The surface that the binder covered was largely nonpolar, made up of one face of a long helix and the strands and loops beside it, with a few charged and polar side chains among them. It belonged to a CoxG family protein from Actinomycetes.

Target sequence: MTAFTASREAHAVVDAPREAIWAVLTDPPRLASLVPFLRTIEAVDEHHWRWEMSGLKVAGLDIAPTFTERMELTPPERLEFHHEPPAGVTERAGVTGWYELTALEPAADGTERTALATGLDITVELPLPGLARRTVETTMRGVIAQMGDRFAANLLRELGLPPGSAA

Starting binder, 72 residues: SSLFADFVDAYDDGDKEAIAEAAEDIYEALRNGDDLVEDLKRFLDESGSHPDAFMVLIMYGIDGDFPFRRRR

A model of the two together, with the target as the first chain:
């Protein structure tokens, strides 16, 4: 097993009130419906959400990797998390990260706007050769960016916003 | 043809049993000490065209407890 790590940061201005975005990000069923390759998010106790990944529609995978994140919420502005498995449980994937929402002055036409920022460090343990580490991590960054673009598009749609309404 | 090429073909066909078998073959070969580094790098160079296939292979690697008896 070798650990592979990739990081991503993203920033956008979203044409929605901060509270609307916060409501989506902190509602496990809604959030799970927006993340590619995700089956469920379950709030298993006051501080922990368990994420269950799932395969593709064409694959029908029986394997559902899970990872448990300790959540720290500062409503309506900041969501922080880090990997914290249950006692005695091995989890081979995890994320350390944050989301931050800042209410902006409305646009000239009165449209409410929010600055959204996120930073993620993703780690996976895989039985892949360490000699390929840089290539694996470069591929991970590219794939994570593509999944993040899908999530962003899904988030805009969930908020009732057209494609490209984020700047 | 490589084990990674077989995985991509199975993925493109949408055959879930073939996908699982191809992923199992890759990880079994790696556990047996086979040198797949160049084939892996070639697959990764193409993963910009197959990001979903990469995700599927990774998920099998994280939590796959493959029964090696599915293949001889």

Every structure here was predicted, and every verdict on binding was inferred from those predictions without any measurement. Each round made one mutation in the binder and compared the variant with the baseline, the best design up to that point.

## Round 1: Met55 to Asp

Met55, in the binder's fourth helix, lay against target Phe37 and Val143. Carrying Asp there, the binder was predicted to be severely impaired in binding relative to the baseline. The variant could not be placed reliably on the target, so its contacts were unknown. A likely cause was the cost of stripping water from a carboxylate to bury it among nonpolar side chains. Met55 stayed.

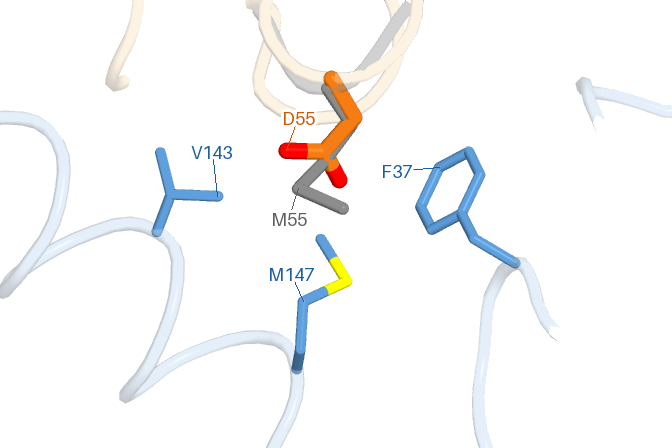
Met55 to Asp, with the variant overlaid on the earlier pose, showing the old side chain in gray, the new in orange, and target Phe37, Val143 and Met147 in blue. Only one of the repeated predictions is pictured each time, with dashes for its possible hydrogen bonds; the description keeps to bonds found in a majority of the models.

## Round 2: Tyr27 to Thr

Tyr27, in the binder's second helix, rested on target Pro127. For the binder carrying Thr, the modelled association was strongly disfavored relative to the baseline. Thr27 only grazed target Leu128. Binder Lys16 and Leu30 picked up contacts, but binder Leu40 left target Pro129, and binder Leu44 left target Thr135 and Val136. Threonine was probably too short to reach the target loop as the ring had, and it was discarded.

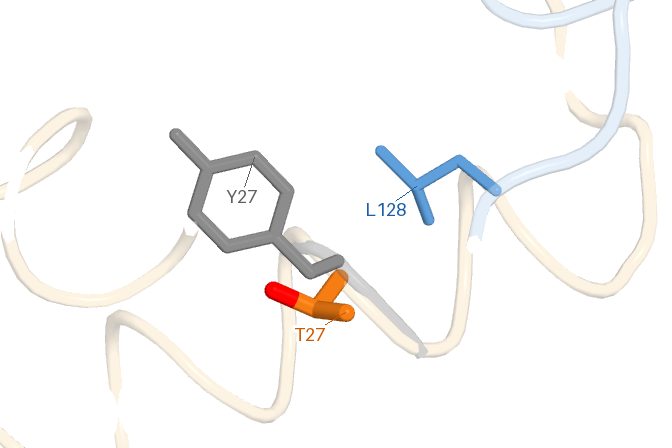
Tyr27 to Thr near target Leu128, with the old binder overlaid on the new pose.

## Round 3: Ile58 to Thr

Ile58, in the binder's fourth helix, touched Leu126 on a target strand. In predicted binding, the Thr variant was essentially unchanged. Thr58 still met Leu126, although binder Ile62 lost touch with target Ala93. Both isoleucine and threonine branch at the beta carbon, which may have let the smaller, more polar residue stand in. With no gain, the baseline kept Ile58.

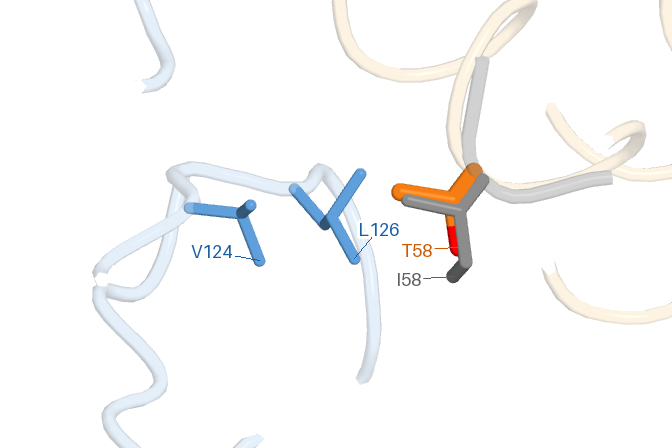
Ile58 to Thr beside target Val124 and Leu126.

## Round 4: Ile62 to Trp

Further along that helix, binder Ile62 sat among target Pro65, Arg92, Ala93 and Val124. By the prediction, Trp probably made no difference to binding. It kept those partners, reached target Met53 and Phe67, and formed a backbone hydrogen bond with Arg92. The site apparently had room for a large ring, but the wider contact brought no clear benefit, and the mutation was not kept.

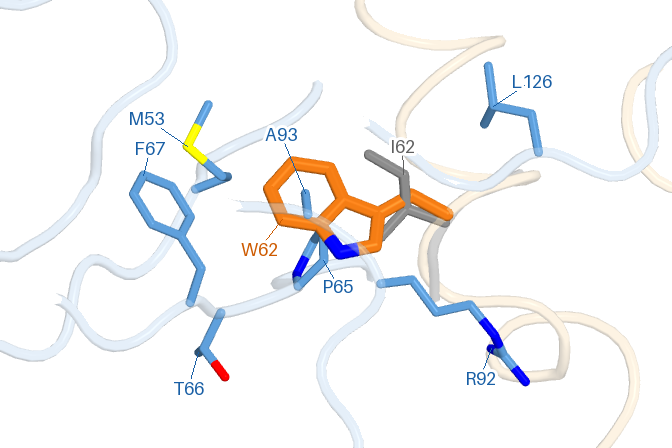
Ile62 to Trp among target Met53, Pro65, Phe67, Arg92 and Ala93.

## Round 5: Phe54 to Tyr

Phe54, in the binder's fourth helix, pressed against Thr139, Met140 and Val143 of the target helix. The Tyr variant was classed as lowering predicted affinity. Its ring lost Met140, and binder Leu44 came away from target Thr135 and Val136. New contacts elsewhere, including a hydrogen bond from binder Lys16 to the backbone of target Gly60, did not compensate. The added hydroxyl probably fitted poorly in this mostly nonpolar spot, and Phe54 remained.

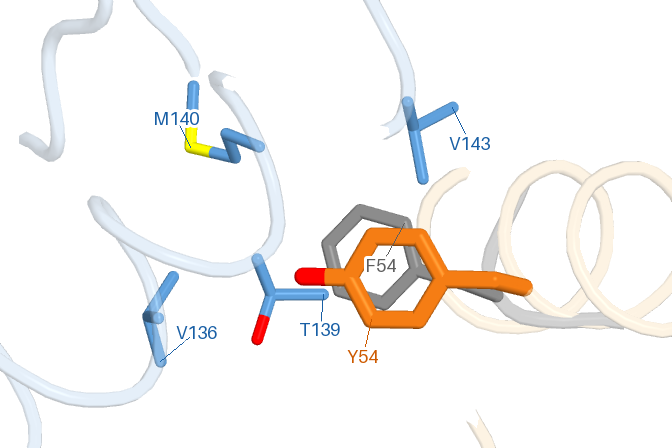
Phe54 to Tyr beside target Val136, Thr139, Met140 and Val143.

## Round 6: Gly14 to Glu

Gly14 lay in a binder loop and had no lasting contact with the target. The computed interaction of the Glu variant kept about the strength of the baseline. Glu14 reached target Lys57 and Val58, while binder Ile19 met target Val58 and binder Met59 met target Ile63. No salt bridge with the lysine appeared, and the added contacts may have been too peripheral to matter. The baseline stood.

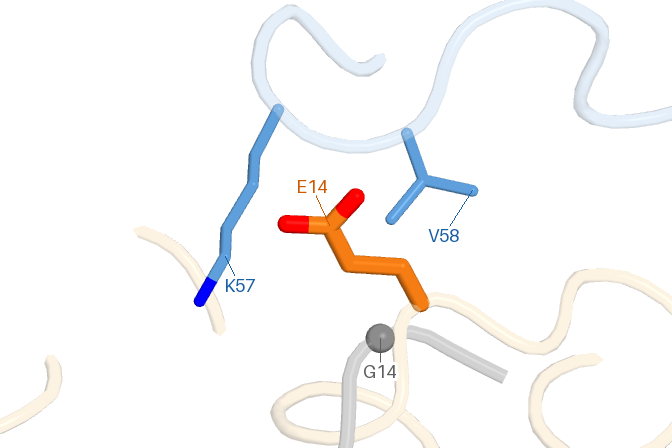
Gly14 to Glu beside target Lys57 and Val58.

## Round 7: Pro51 to Ala

Pro51, early in the binder's fourth helix, contacted target Val143, Gln146 and Met147. Carrying Ala, the binder was predicted to be improved in binding, and it became the new baseline.

Ala51 retained only Gln146, but the interface changed well beyond it. Binder Phe4 and Leu30 reached target Thr135, which binder Leu44 left, and binder Tyr27 exchanged target Pro127 for Leu128. Binder Val37 and Leu40, formerly on target Pro129, now lay along the target helix. Removing the rigid proline ring may have let the binder settle differently against that helix.

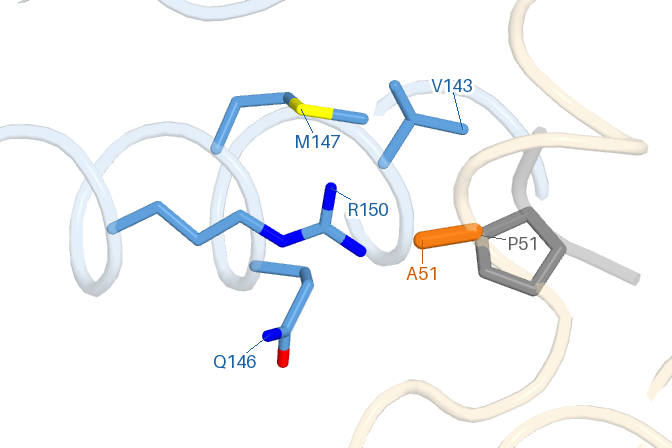
Pro51 to Ala near target Val143, Gln146, Met147 and Arg150.

## Round 8: Val37 to Thr

Val37, in the binder's third helix, now touched target Arg134 and Thr135, with a backbone hydrogen bond to the latter. With Thr in its place, the predicted association was on par with the baseline. Thr37 lay against target Arg134 and Thr138 and added hydrogen bonds to Thr135, while binder Glu38 formed a salt bridge with Arg134. These polar interactions may only have repaid the cost of displacing water. Val37 was retained.

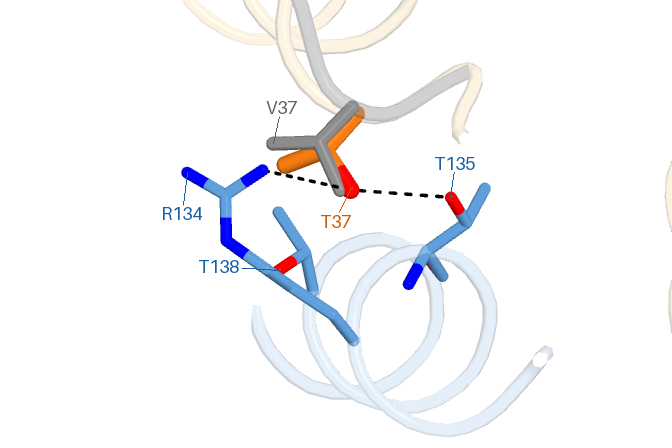
Val37 to Thr beside target Arg134, Thr135 and Thr138.

## Round 9: Leu40 to Val

Leu40, a turn further along the binder's third helix, faced target Thr138 and Thr139. In modelled binding, the Val variant was improved, and the mutation joined Ala51 in the baseline. Val40 kept both threonines, while binder Lys41 reached target Thr138 and binder Leu44 reached target Gly142. Binder Phe4 and Val56 lost their contacts with target Thr135 and Leu56, respectively. The shorter side chain plausibly allowed the two helices to lie closer together.

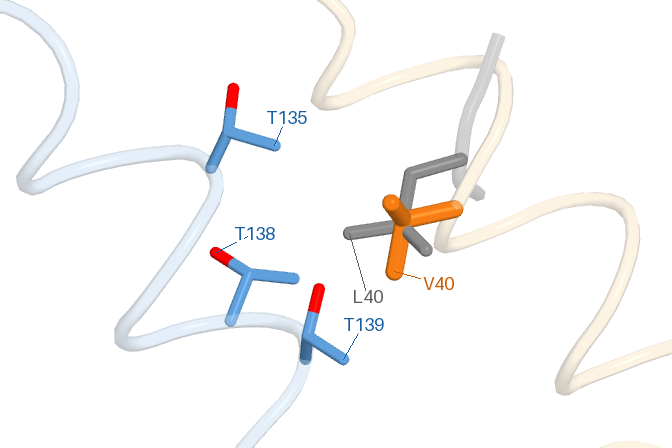
Leu40 to Val beside target Thr135, Thr138 and Thr139.

## Round 10: Tyr27 to Leu

In this baseline, binder Tyr27 leaned on target Leu128. Judging by the prediction, Leu probably impaired binding. It made only glancing contact with Leu128, and gains elsewhere, such as a backbone hydrogen bond between binder Gly48 and target Arg150, did not make up the difference. Together with the threonine result, this suggested that the position needed the reach or flat face of a ring, beyond nonpolar character alone. Tyr27 stayed.

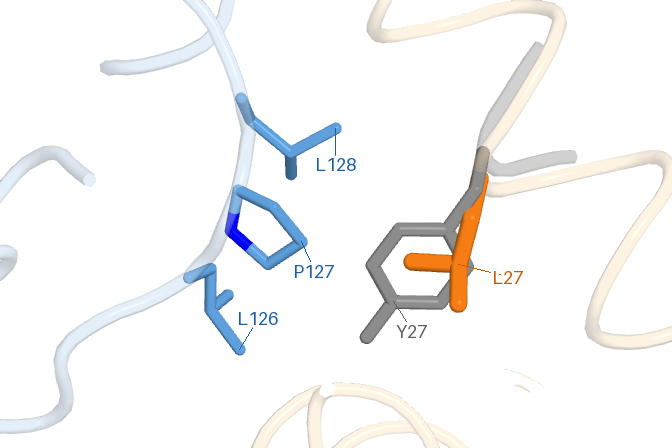
Tyr27 to Leu near target Leu126, Pro127 and Leu128.

## Round 11: Val37 to Thr

This mutation was tried again with Val40 in place, where binder Val37 still contacted target Arg134 and Thr135. The variant was classed as preserving predicted affinity. Thr37 again added hydrogen bonds to Thr135, and binder Glu38 again paired with Arg134, but binder Lys41 also brought its positive charge near that arginine. Threonine's resemblance to valine in shape probably explained both neutral results. It was not adopted.

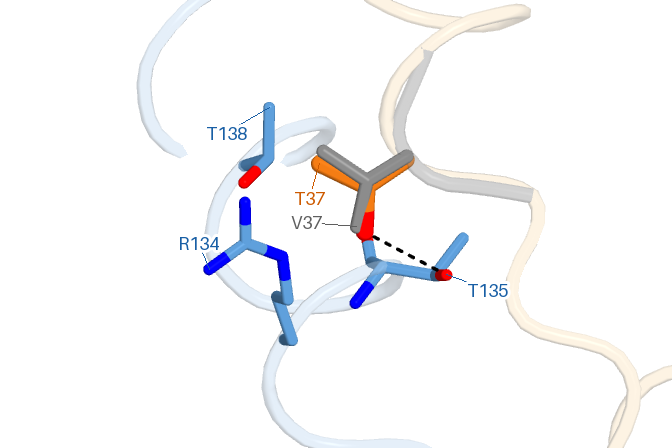
Val37 to Thr with target Arg134, Thr135 and Thr138.

## Round 12: Val37 to Asn

Asn next replaced binder Val37 at its seat on target Arg134 and Thr135. The computed interaction lost a great deal of strength against the baseline. The binder shifted, leaving Asn37 just brushing target Pro129 and Leu131. Binder Asp35 lost its salt bridge to Arg134, and binder Leu36 its backbone hydrogen bond to Thr135. Since threonine had been tolerated, the loss of beta branching was a likelier cause than polarity alone. The mutation was dropped.

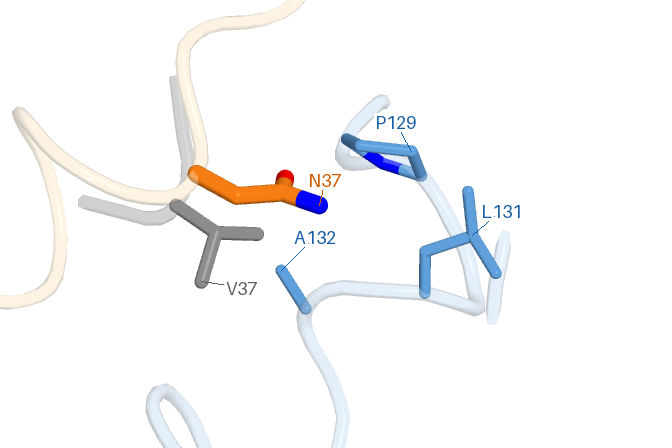
Val37 to Asn near target Pro129, Leu131 and Ala132, with the old binder overlaid on the new pose.

## Round 13: Glu38 to Asp

Glu38, in the binder's third helix, had no persistent target partner in the baseline. Carrying Asp, the binder was expected to be about unchanged in binding. Asp38 found no partner either, so shortening the side chain while keeping its charge presumably left the interface alone. Glu38 remained.

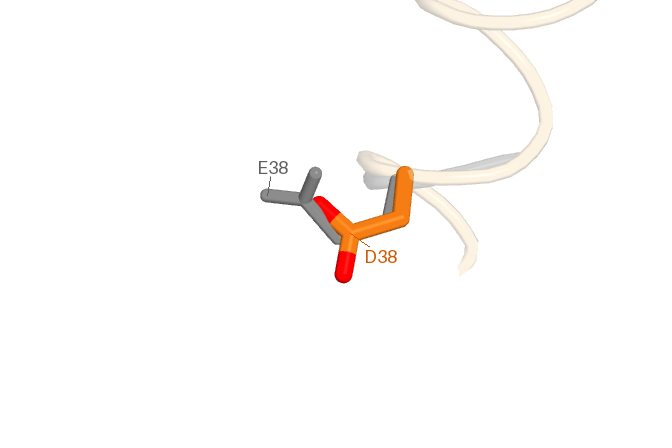
Glu38 to Asp, with no target residue near enough to be drawn.

## Round 14: Ser2 to Lys

Ser2, in the loop at the binder's amino terminus, did not steadily engage the target. For the Lys variant, the modelled association was level with the baseline. The longer side chain also stayed free, its charge probably too distant to have an effect. It was not carried forward.

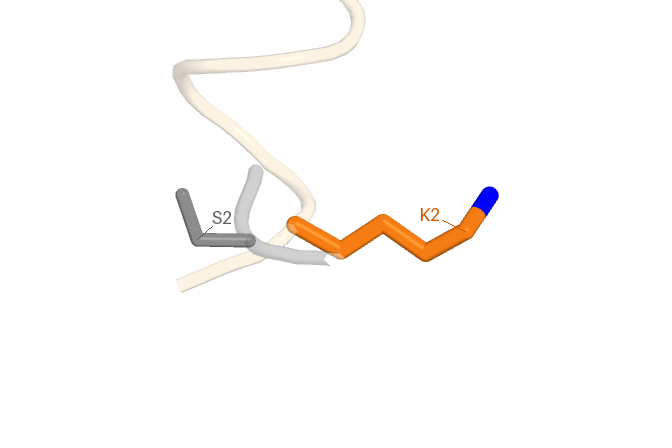
Ser2 to Lys, with no target residue close enough to show.

## Round 15: Lys41 to Glu

Lys41, in the binder's third helix, lay against target Thr138. As for predicted binding, the Glu variant was much the same. Glu41 held that contact, and binder Val56 regained target Leu56. The tolerance of a charge reversal suggested that the contact relied on the methylene groups common to both residues. The baseline kept Lys41.

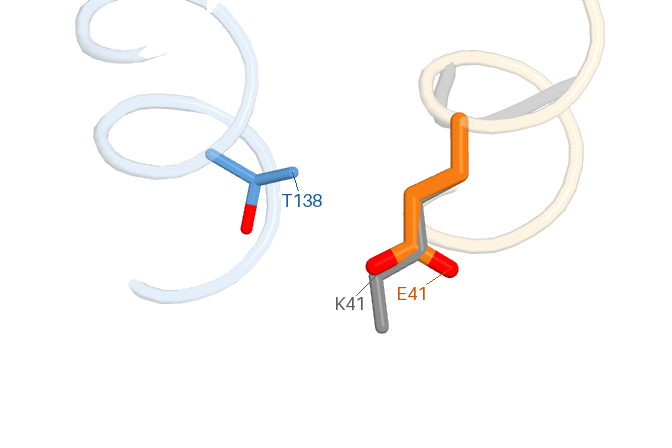
Lys41 to Glu beside target Thr138.

## Round 16: Tyr60 to Gly

Tyr60, in the binder's fourth helix, covered Leu61 and Ile63 on a target strand. The mutation to Gly was predicted to impair binding greatly. Gly60 scarcely reached Ile63, and despite some new contacts elsewhere, binder Ile62 lost target Pro65 and binder Phe66 lost target Pro127. Removing the ring probably uncovered a nonpolar patch, and glycine may also have loosened the helix. Tyr60 stayed.

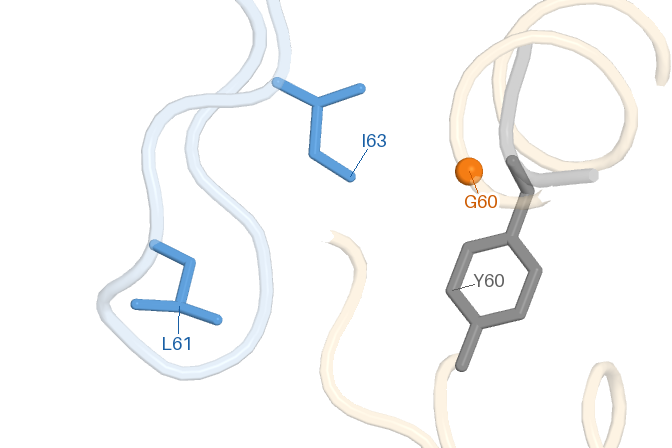
Tyr60 to Gly beside target Leu61 and Ile63.

## The final design and its interface

The best design carried Pro51 to Ala and Leu40 to Val, and was predicted to bind far better than the starting binder, with a confidently modelled interface.

Final sequence: SSLFADFVDAYDDGDKEAIAEAAEDIYEALRNGDDLVEDVKRFLDESGSHADAFMVLIMYGIDGDFPFRRRR

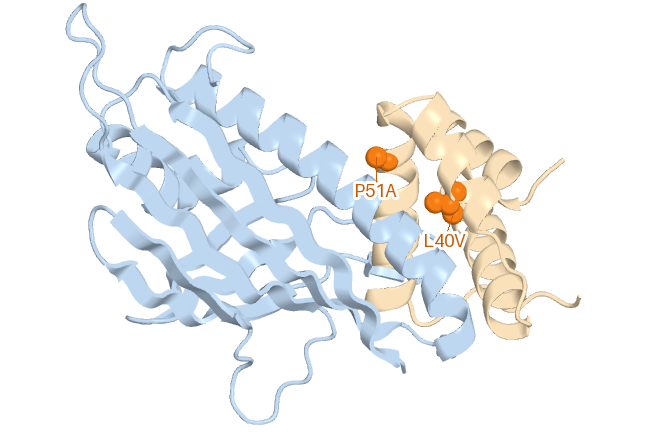
The final complex, with the target in pale blue, the binder in pale orange, and binder Val40 and Ala51 as orange spheres.

The predictions favored large, mostly nonpolar side chains on the binder's fourth helix: Phe54 against target Thr139, Met55 against target Phe37 and Val143, and Tyr60 over target Leu61 and Ile63. Binder Met59 and the salt bridge from binder Asp52 to target Arg150 also belonged to this interface, but were never tested. Binder positions 58 and 62 were more forgiving, accepting Thr and Trp, respectively.

Elsewhere on the binder, the predictions favored an aromatic ring at 27 beside target Leu128, and a small beta-branched residue at 37 beside target Arg134 and Thr135. Facing the target helix, the smaller Val at 40 and Ala at 51 were preferred. Extra polar bonds and changes away from the interface offered no predicted gain. The changes to avoid were a carboxylate at 55, a ring hydroxyl at 54, Asn at 37, and loss of the ring at 27 or 60.